The target is a colicin D immunity protein domain-containing protein from Pseudomonas, possibly a single domain of it: MSMEMIDIAKKLLASSIDGKTFSEEFFKTWRSERDSGVLAQDDASLGRCLSLMFGLADSFTEGKKERPGELTEGELKIALSDLLKEYKYI

The starting antibody Fv, numbered sequentially along each chain: VH: QITLKESGPTLVKPTQTLTLTCTFSGFGHSVRYLDASWIRQPPGKALEWLASIWVLNIKDYNPSLKSRLTVTKDTSKNQVVLTMTNMDPVDTATYYCARLDHAYMDYWGQGTLVTVSS VL: DIQMTQSPSSLSTSVGDRVTITCRASQDVNKYVAWYQQKPGKAPKLLIYDASSLQSGVASRFSGSGSGTDFTFTISSLQPEDVATYFCQQYRYVPFTFGQGTKLEIK

Predicted structure:
């Protein structure tokens, strides 16, 4: 099981990367783990957390919001922090 | 496998407050992480969007009805709740809840008819 | 508010026919248009999102196209079970708005 995507989110929460970099690295890592079969081998708790993180990352916009329900970087950080606390990764 | 079910009164008198609940089941996740909307349809009429509630409890309301509407999440019961004040006979409609995926409505409840009459 | 003007308001045609329904937005809504099917006494069912993307589990005879202000919904070969009212909806701007519907019947 790989904690890489959790670690990428922690970097965003620590402000060592910005939302654009988080989004790029998160989706790159997601595709890599999907294609190698690692994603399918995650335990149920991690798999649910990563799926919710995918939804949050997918709703993020670095520019002006184009439609309702998009998240700014600040909103993304709040949602990720709450989610990682719920799943006890922070 | 997702199920949404609206519940609440089917008959309301003019001026009363309507409270409807939408219960989510089959998701495996809390409504805290779901985006949801309320929509109504008067008999034989077009659909009218009422409100949406997003992750982080961000809320959007139909401006024509905003002063009368409140939408909230109850995560302990896995519900989304709509309150609409000062009901009038013109508010007679079937009320639906729906899940949003990137702002479009991919799963709908069965709907509940609310009649507003003396 | 963005008006969604749908045409025709009703249509009667034969099984196997190609059906075309149009929807015009009063302002640019990009690709953020959905199409729904609603049968009498039932909730709407999503068919098309983002103007042209087919929802999972929806038959391939349903399709959509357009962007900006002009949108088209098509049934390539009408089936008996497609008797319903069809609605477009924009979701670029609050308030979300729906077309008035197209009632589709079979002759």
């Amino acid at each position: 099981m790989s904690m890489e995507m959790i670690d990428i989110a922690k970097k965003l929460l620590a402000s060592s990367i910005d939302g654009k970099t988080f989004s790029e690295e998160f989706f790159k890592t997601w595709r890599s783990e999907r294609d190698s079969g690692v994603l399918a081998q995650d335990d149920a708790s991690l798999g649910r957390c990563l799926s919710l993180m995918f939804g949050l990352a997918d709703s993020f916009t670095e520019g002006k919001k184009e439609r309702p329900g998009e998240l700014t970087e600040g909103e993304l950080k709040i949602a990720l922090s709450d989610l990682l606390k719920e799943y006890k990764y922070i | 496998q997702i199920t949404l079910k609206e519940s609440g009164p089917t008959l309301v008198k003019p001026t009363q407050t309507l409270t409807l609940t939408c219960t989510f089941s089959g998701f495996g996740h809390s409504v805290r992480y779901l985006d949801a909307s309320w929509i109504r349809q008067p008999p034989g009429k077009a659909l009218e969007w009422l409100a949406s509630i997003w992750v982080l409890n961000i809320k959007d309301y139909n401006p024509s009805l905003k002063s009368r509407l409140t939408v909230t999440k109850d995560t302990s019961k896995n519900q989304v709740v709509l309150t609409m004040t000062n009901m009038d006979p013109v508010d007679t409609a079937t009320y639906y809840c729906a899940r949003l995926d990137h702002a479009y409505m991919d799963y709908w409840g069965q709907g509940t008819l609310v009649t507003v009459s003396s | 508010d963005i008006q969604m003007t749908q045409s025709p308001s009703s249509l009667s045609t034969s099984v196997g026919d190609r059906v075309t329904i149009t929807c015009r937005a009063s302002q640019d809504v990009n690709k953020y248009v959905a199409w729904y099917q609603q049968k009498p006494g039932k909730a709407p069912k999503l068919l098309i999102y983002d103007a042209s993307s087919l929802q999972s589990g929806v038959a391939s005879r349903f399709s959509g196209s357009g962007s900006g202000t002009d949108f088209t919904f098509t049934i390539s070969s009408l089936q008996p079970e497609d008797v319903a009212t069809y609605f477009c909806q924009q979701y670029r701007y609050v308030p979300f708005t729906f077309g008035q519907g197209t009632k589709l019947e079979i002759k």

All structures here are modelled, so every effect on binding is a prediction rather than a measurement.

Round 1. What do VH H29F, VH D101H and VL D50F do to the starting design?

Result: The modelled interface improves, and this variant becomes the running best. VH position 29 loses its packing on target L52, VH H101 now grazes target D58, and VL position 50 still has no steady partner. These contacts do not explain the gain, though shedding two negative charges may suit this acidic site.

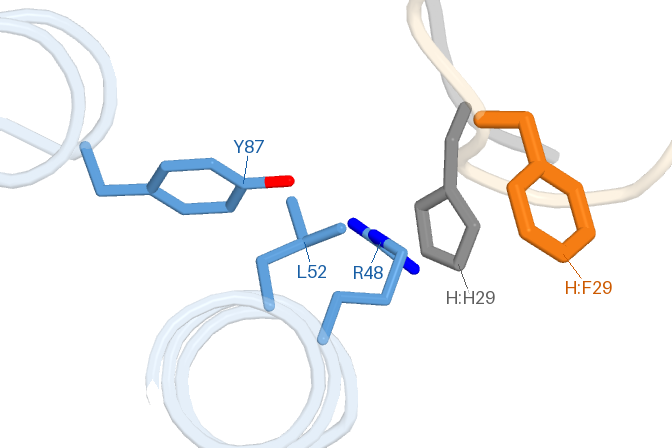
VH H29F with target R48, L52 and Y87, showing the old side chain in gray, the new in orange and the target's residues in blue. In every panel, a dashed line is a polar contact in that particular model; a bond that most other predictions lack is treated as absent in the text.

Round 2. How does the running best respond to VH R32H and VH Y33N?

Result: The pair is strongly disfavored by the calculation, which finds no reliable binding position. VH Y33 in the running best lies against target L52 and L83 and hydrogen-bonds to target E86 and the backbone of D82 and L83. Losing that ring probably matters more than losing VH R32, which only brushes target E86.

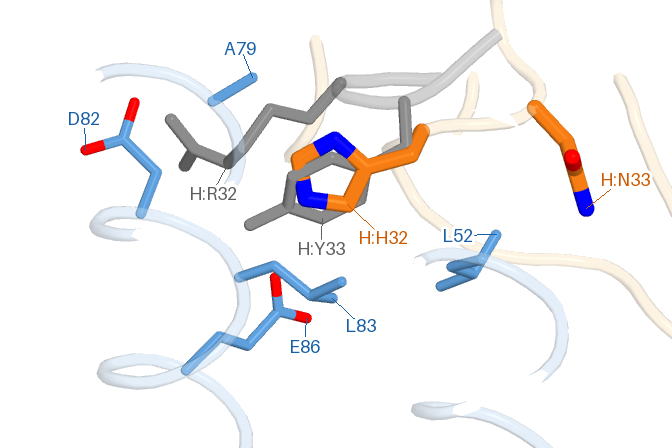
VH R32H and Y33N, overlaid on the running best, with target L52, D82, L83 and E86.

Round 3. What if VH Y33N comes with VH G28A and VL R92G?

Result: This variant scores far below the running best. VH N33 merely skims target L52 and L56, without the tyrosine's hydrogen bonds. The other two positions make little contact before or after, so the missing ring is the likeliest cause.

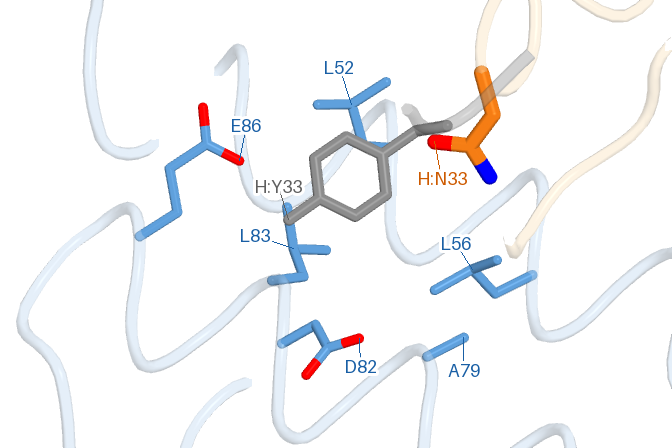
VH Y33N with target L52, L56, L83 and E86.

Round 4. How do VH Y33L and VH H102K fare?

Result: They are predicted to impair binding severely. VH L33 still rests on target L52 and L83 but loses the hydrogen bonds, suggesting that hydrophobicity alone is insufficient here. VH K102 turns a hydrogen bond with target D58 into a salt bridge, which does not rescue the pair.

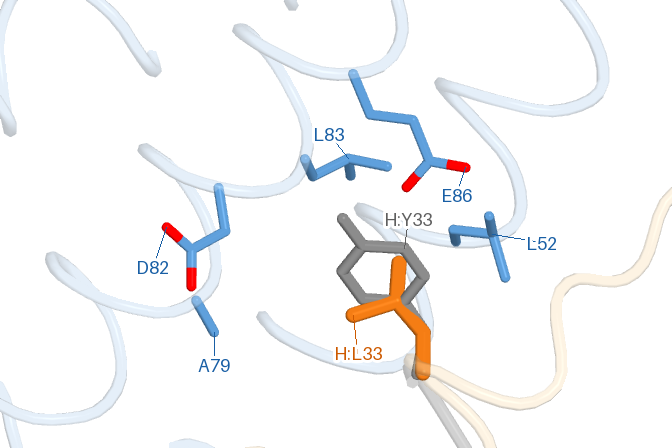
VH Y33L with target L52, L83 and E86.

Round 5. What follows from VL Y91P and VL F96Y?

Result: The modelled interface deteriorates sharply, leaving the antibody's placement uncertain. Beforehand, VL F96 sits against target P68, and VL Y91 grazes target R67 and P68. Proline may distort CDR-L3, or the added hydroxyl may fit poorly.

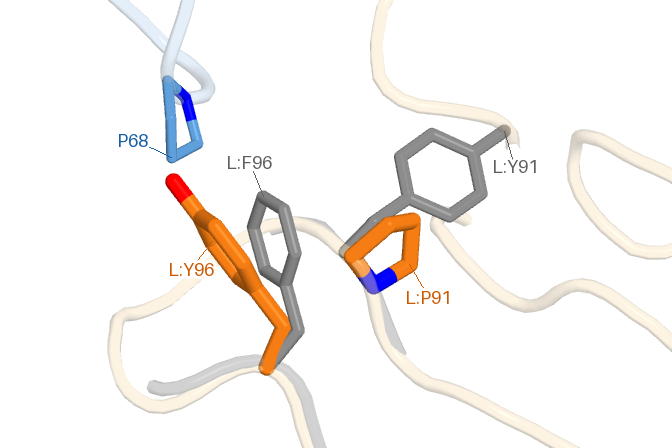
VL Y91P and F96Y, overlaid on the running best, with target P68.

Round 6. What is the effect of VH Y33H, VH W54M and VH H101K?

Result: The set is computed to be highly unfavorable, with no dependable model of the complex. It removes both the tyrosine on the target's helices and the tryptophan covering target loop residues P68 and G69. Either loss could outweigh altering VH H101's faint contact with target D58.

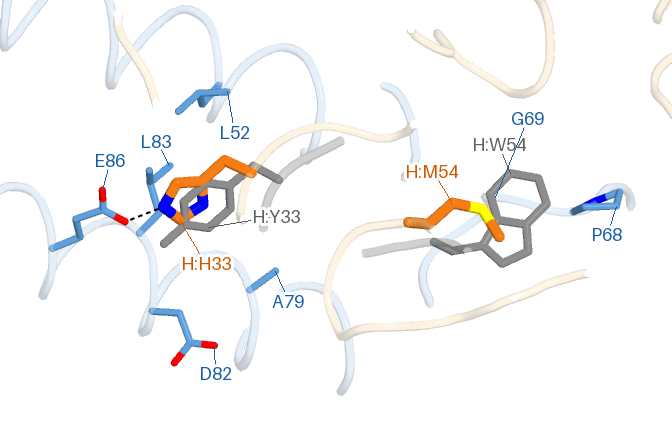
VH Y33H and W54M with target L52, P68, G69 and E86.

Round 7. Where do VH L56R, VH H102Q and VL R92D leave the design?

Result: It scores far below the running best and cannot be placed reliably. Arginine may fit badly where VH L56 nestles against target E75, I78 and A79. Replacing VH H102, which hydrogen-bonds to target D58, or putting an acid near target E66 could also contribute.

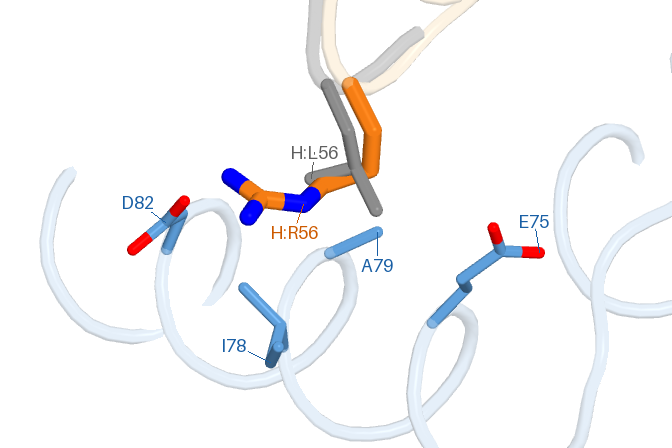
VH L56R with target E75, I78, A79 and D82.

Round 8. What happens with VH L56F and VL Y93F?

Result: The calculation strongly disfavors them. VH F56 keeps contact with target E75 and I78 but loses A79, while VL position 93 grazes target P68 either way. The ring may be too bulky for this helical patch, although the contact changes are modest for so large a drop.

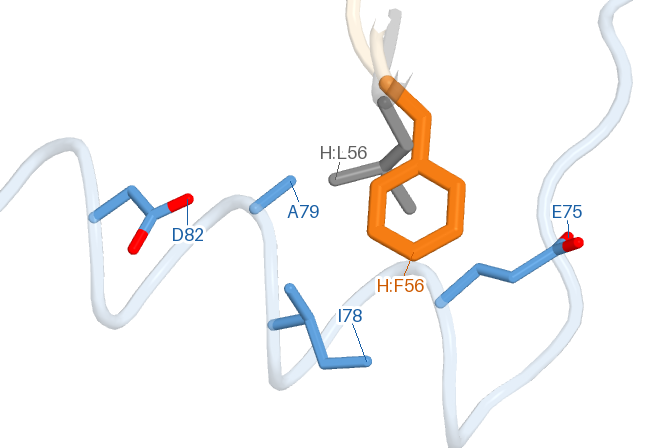
VH L56F with target E75, I78 and A79.

Round 9. How do VH W54I, VH H102K and VL V94I compare with the running best?

Result: Together they are predicted to impair binding greatly. VH I54 reaches target G69 but no longer P68. VH K102 forms a salt bridge with target D58 and VL I94 retains contact with target P68, so suspicion falls on losing the tryptophan's broad face against the proline.

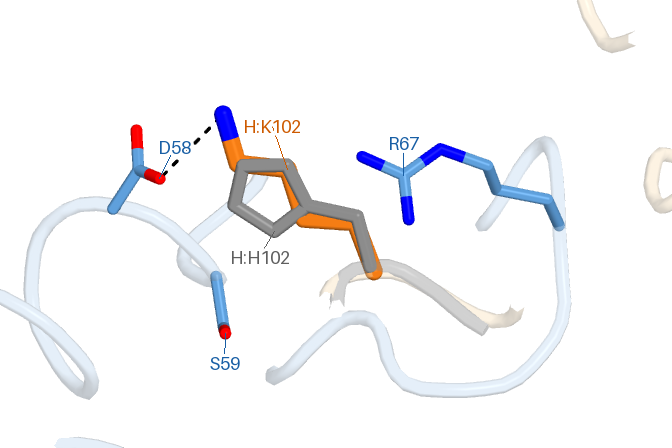
VH H102K with target D58, S59 and R67.

Round 10. What comes of VH G28F and VH Y33W?

Result: The pair is computed to be favorable and joins the running best. VH W33 gives up the backbone hydrogen bonds but keeps the one to target E86, and its packing extends from target L52 and L83 to A79, D82 and E86. That wider coverage plausibly helps. VH F28 has no steady partner but may reshape CDR-H1, as VH F29 gains contact with target S51.

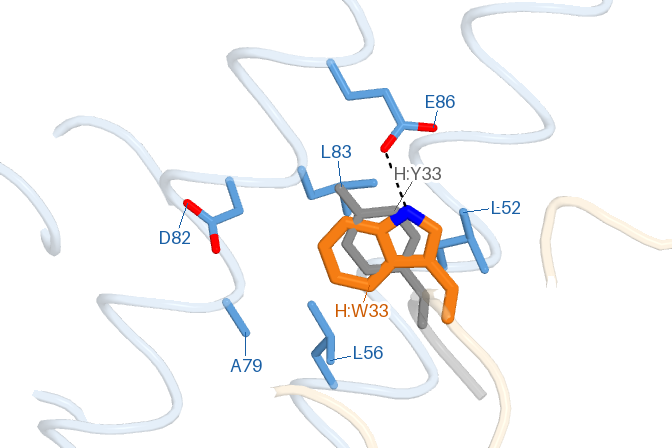
VH Y33W with target L52, A79, D82, L83 and E86.

Round 11. What if VH F29H and VH W33Y restore two starting residues, alongside VH M105F?

Result: The modelled interface deteriorates greatly, and no clear binding position emerges. The reversions remove the broad tryptophan and the phenylalanine now lying against target R48, S51 and L52. VH M105 has no steady target contact, so its replacement might act through the antibody's internal packing.

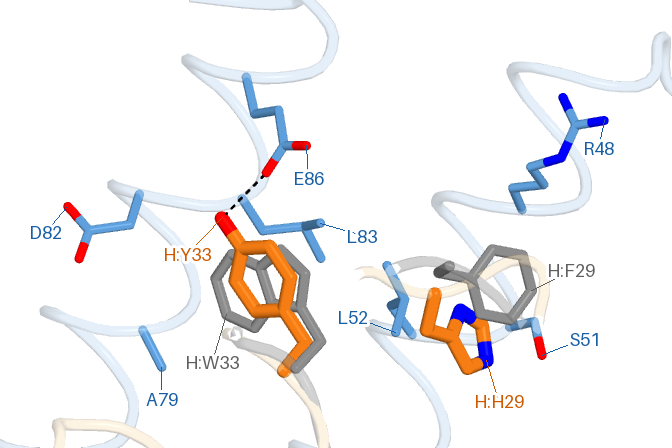
VH W33Y and F29H with target R48, S51, L52, L83 and E86.

Round 12. How does the design respond to VH F29L, VH H102T and VL Y32F?

Result: It scores far below the running best, with a placement too uncertain to interpret. Possible costs include the hydrogen bonds from VH H102 to target D58 and from VL Y32 to target E66, as well as VH F29's packing.

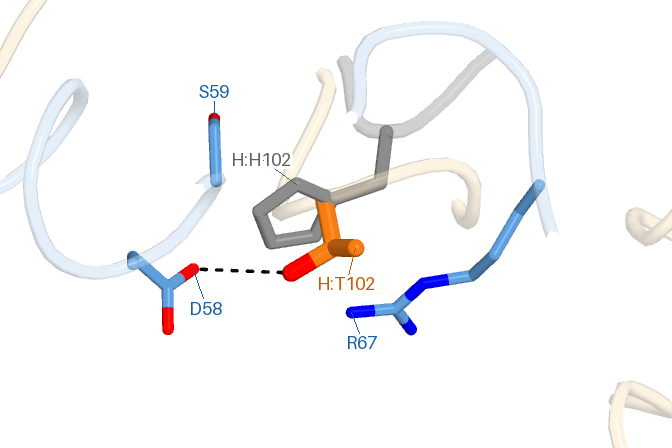
VH H102T with target D58, S59 and R67.

Round 13. What do VH W54S, VH L56H and VL R92A bring?

Result: They are computed to be very unfavorable, yielding no trustworthy complex. Serine probably cannot cover target P68 and G69, and histidine is more polar than the leucine beside target I78 and A79. VL R92 has only light contacts to lose.

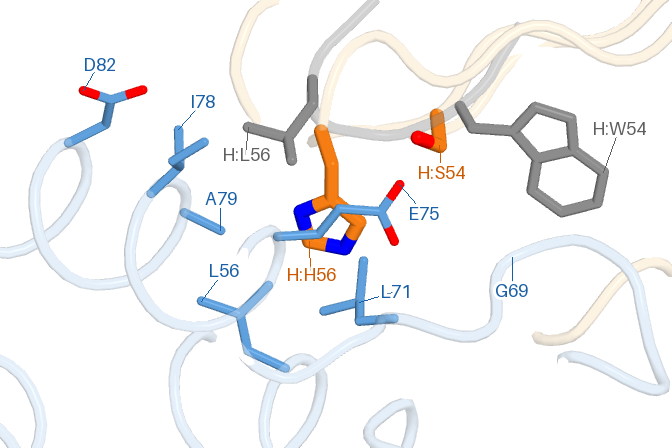
VH W54S and L56H with target G69, E75, I78 and A79.

Round 14. What happens with VH L56I, VH H102K and VL F96L?

Result: These replacements are predicted to improve binding, and all are carried forward. VH I56 keeps target E75, I78 and A79, while VH K102 trades a hydrogen bond for a salt bridge with target D58. VH W33 and V55 gain packing against target L56, as does VH I58 against target E75. These gains apparently outweigh VL L96's lighter touch on target P68 and VL Y32's lost hydrogen bond to target E66, but no single replacement can be credited.

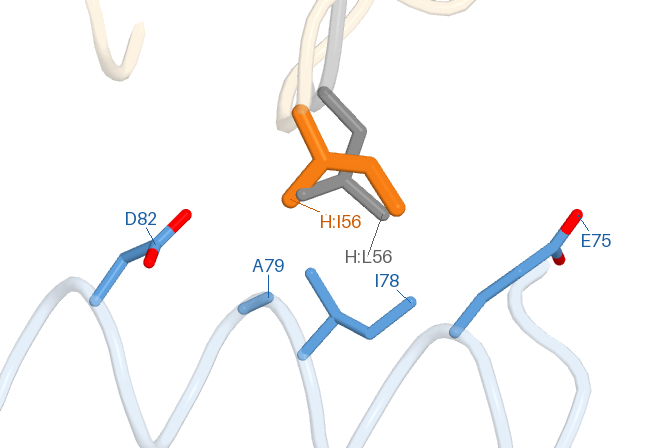
VH L56I with target E75, I78 and A79.

Round 15. How do VH W33Y and VH I58K fare?

Result: The calculation heavily disfavors the pair. VH Y33 still hydrogen-bonds to target E86, but its packing shrinks to target L52 and L83. VH K58 loses contact with target E75 and approaches target K65, where repulsion is likely. VH R32's salt bridge to target D82 also disappears, along with some of VH I56's packing.

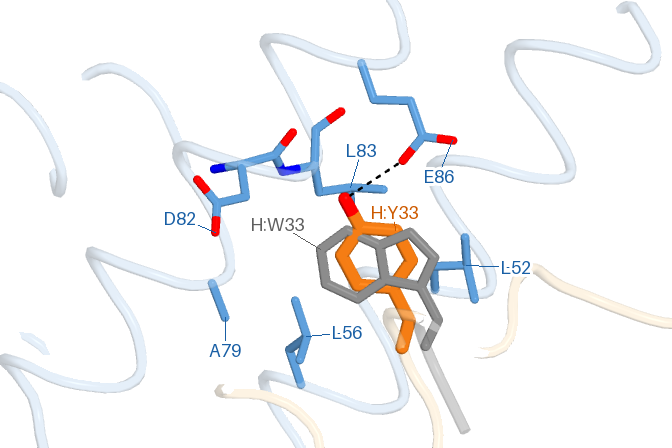
VH W33Y with target L52, L56, A79, L83 and E86.

Round 16. What is the effect of VH F29D, VH K102Y and VL Y32H?

Result: Predicted binding is about unchanged, and the running best stays. VH D29 keeps target L52 but loses R48, and VL H32 only grazes target E66. VH Y102 exchanges the salt bridge with target D58 for a hydrogen bond and packing. These positions may be tolerant, or their effects may cancel.

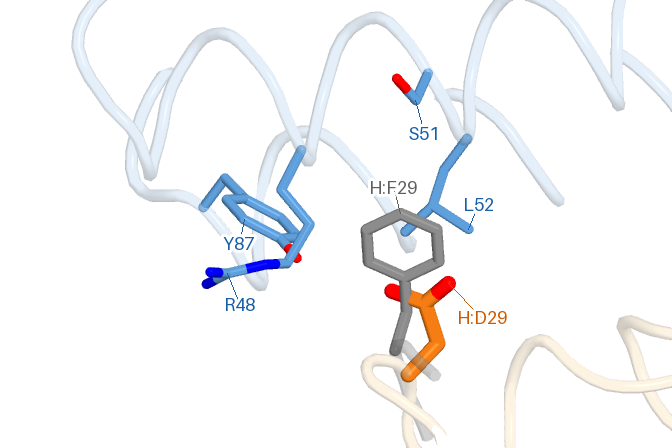
VH F29D with target R48, S51 and L52.

Round 17. What follows from VH R32Y and VH V55I?

Result: The variant scores roughly level with the running best and is not adopted. VH Y32 packs against and hydrogen-bonds to target D82, perhaps compensating for the lost salt bridges to target D82 and E86. VH I55 keeps target L71 but loses target L56.

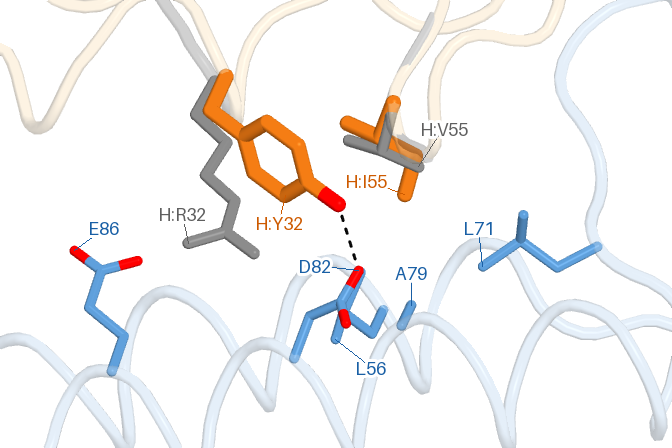
VH R32Y and V55I with target L56, L71, D82 and E86.

Round 18. Where do VH W33D, VH K102Y and VL Y32D lead?

Result: The modelled interface deteriorates severely, with no settled binding position. Aspartates replace two packing rings, one beside target D82 and E86 and one beside target E66, so lost contact and repulsion are likely causes. VH K102Y, tolerated in round 16, is less suspect.

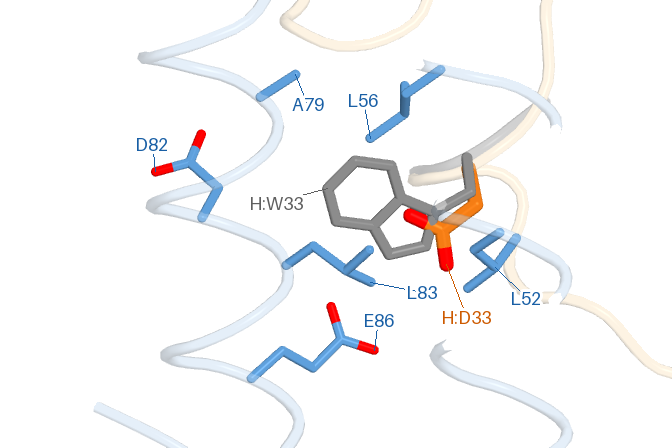
VH W33D, overlaid on the running best, with target L52, D82, L83 and E86.

The overall best is the round 14 design, which scores far above the start. It carries VH G28F, H29F, Y33W, L56I, D101H and H102K, with VL D50F and F96L: VH: QITLKESGPTLVKPTQTLTLTCTFSGFFFSVRWLDASWIRQPPGKALEWLASIWVINIKDYNPSLKSRLTVTKDTSKNQVVLTMTNMDPVDTATYYCARLHKAYMDYWGQGTLVTVSS VL: DIQMTQSPSSLSTSVGDRVTITCRASQDVNKYVAWYQQKPGKAPKLLIYFASSLQSGVASRFSGSGSGTDFTFTISSLQPEDVATYFCQQYRYVPLTFGQGTKLEIK

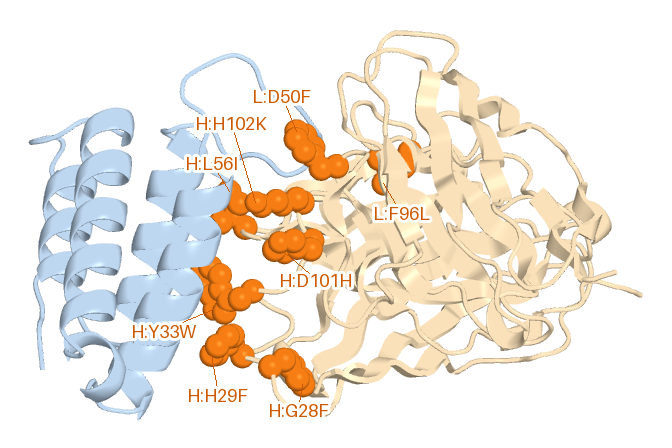
The final complex, with the target pale blue, the binder pale orange and side chains that differ from the start as orange spheres.

Against this target, the predictions favor broad hydrophobic packing bordered by partners for its acidic residues. On the helices, they favor tryptophan at VH 33, spanning target L52, L56, A79 and L83 while hydrogen-bonding to E86, and a branched aliphatic residue at VH 56 against target E75, I78 and A79. On the loop, they favor keeping VH W54 over target P68 and G69, supported by VL V94 on target P68 and by VL Y32 and R92 at target E66.

The polar positions appear more flexible. VH R32 pairs with target D82 and E86, and VH K102 with target D58, yet variants with a hydrogen-bonding tyrosine at either position score similarly.

The calculation disfavors variants with smaller side chains at VH 33 or 54, rings or arginine at VH 56, lysine at VH 58, or aspartates facing the target's acids. Because every round combines replacements, each of these single-position preferences remains an inference.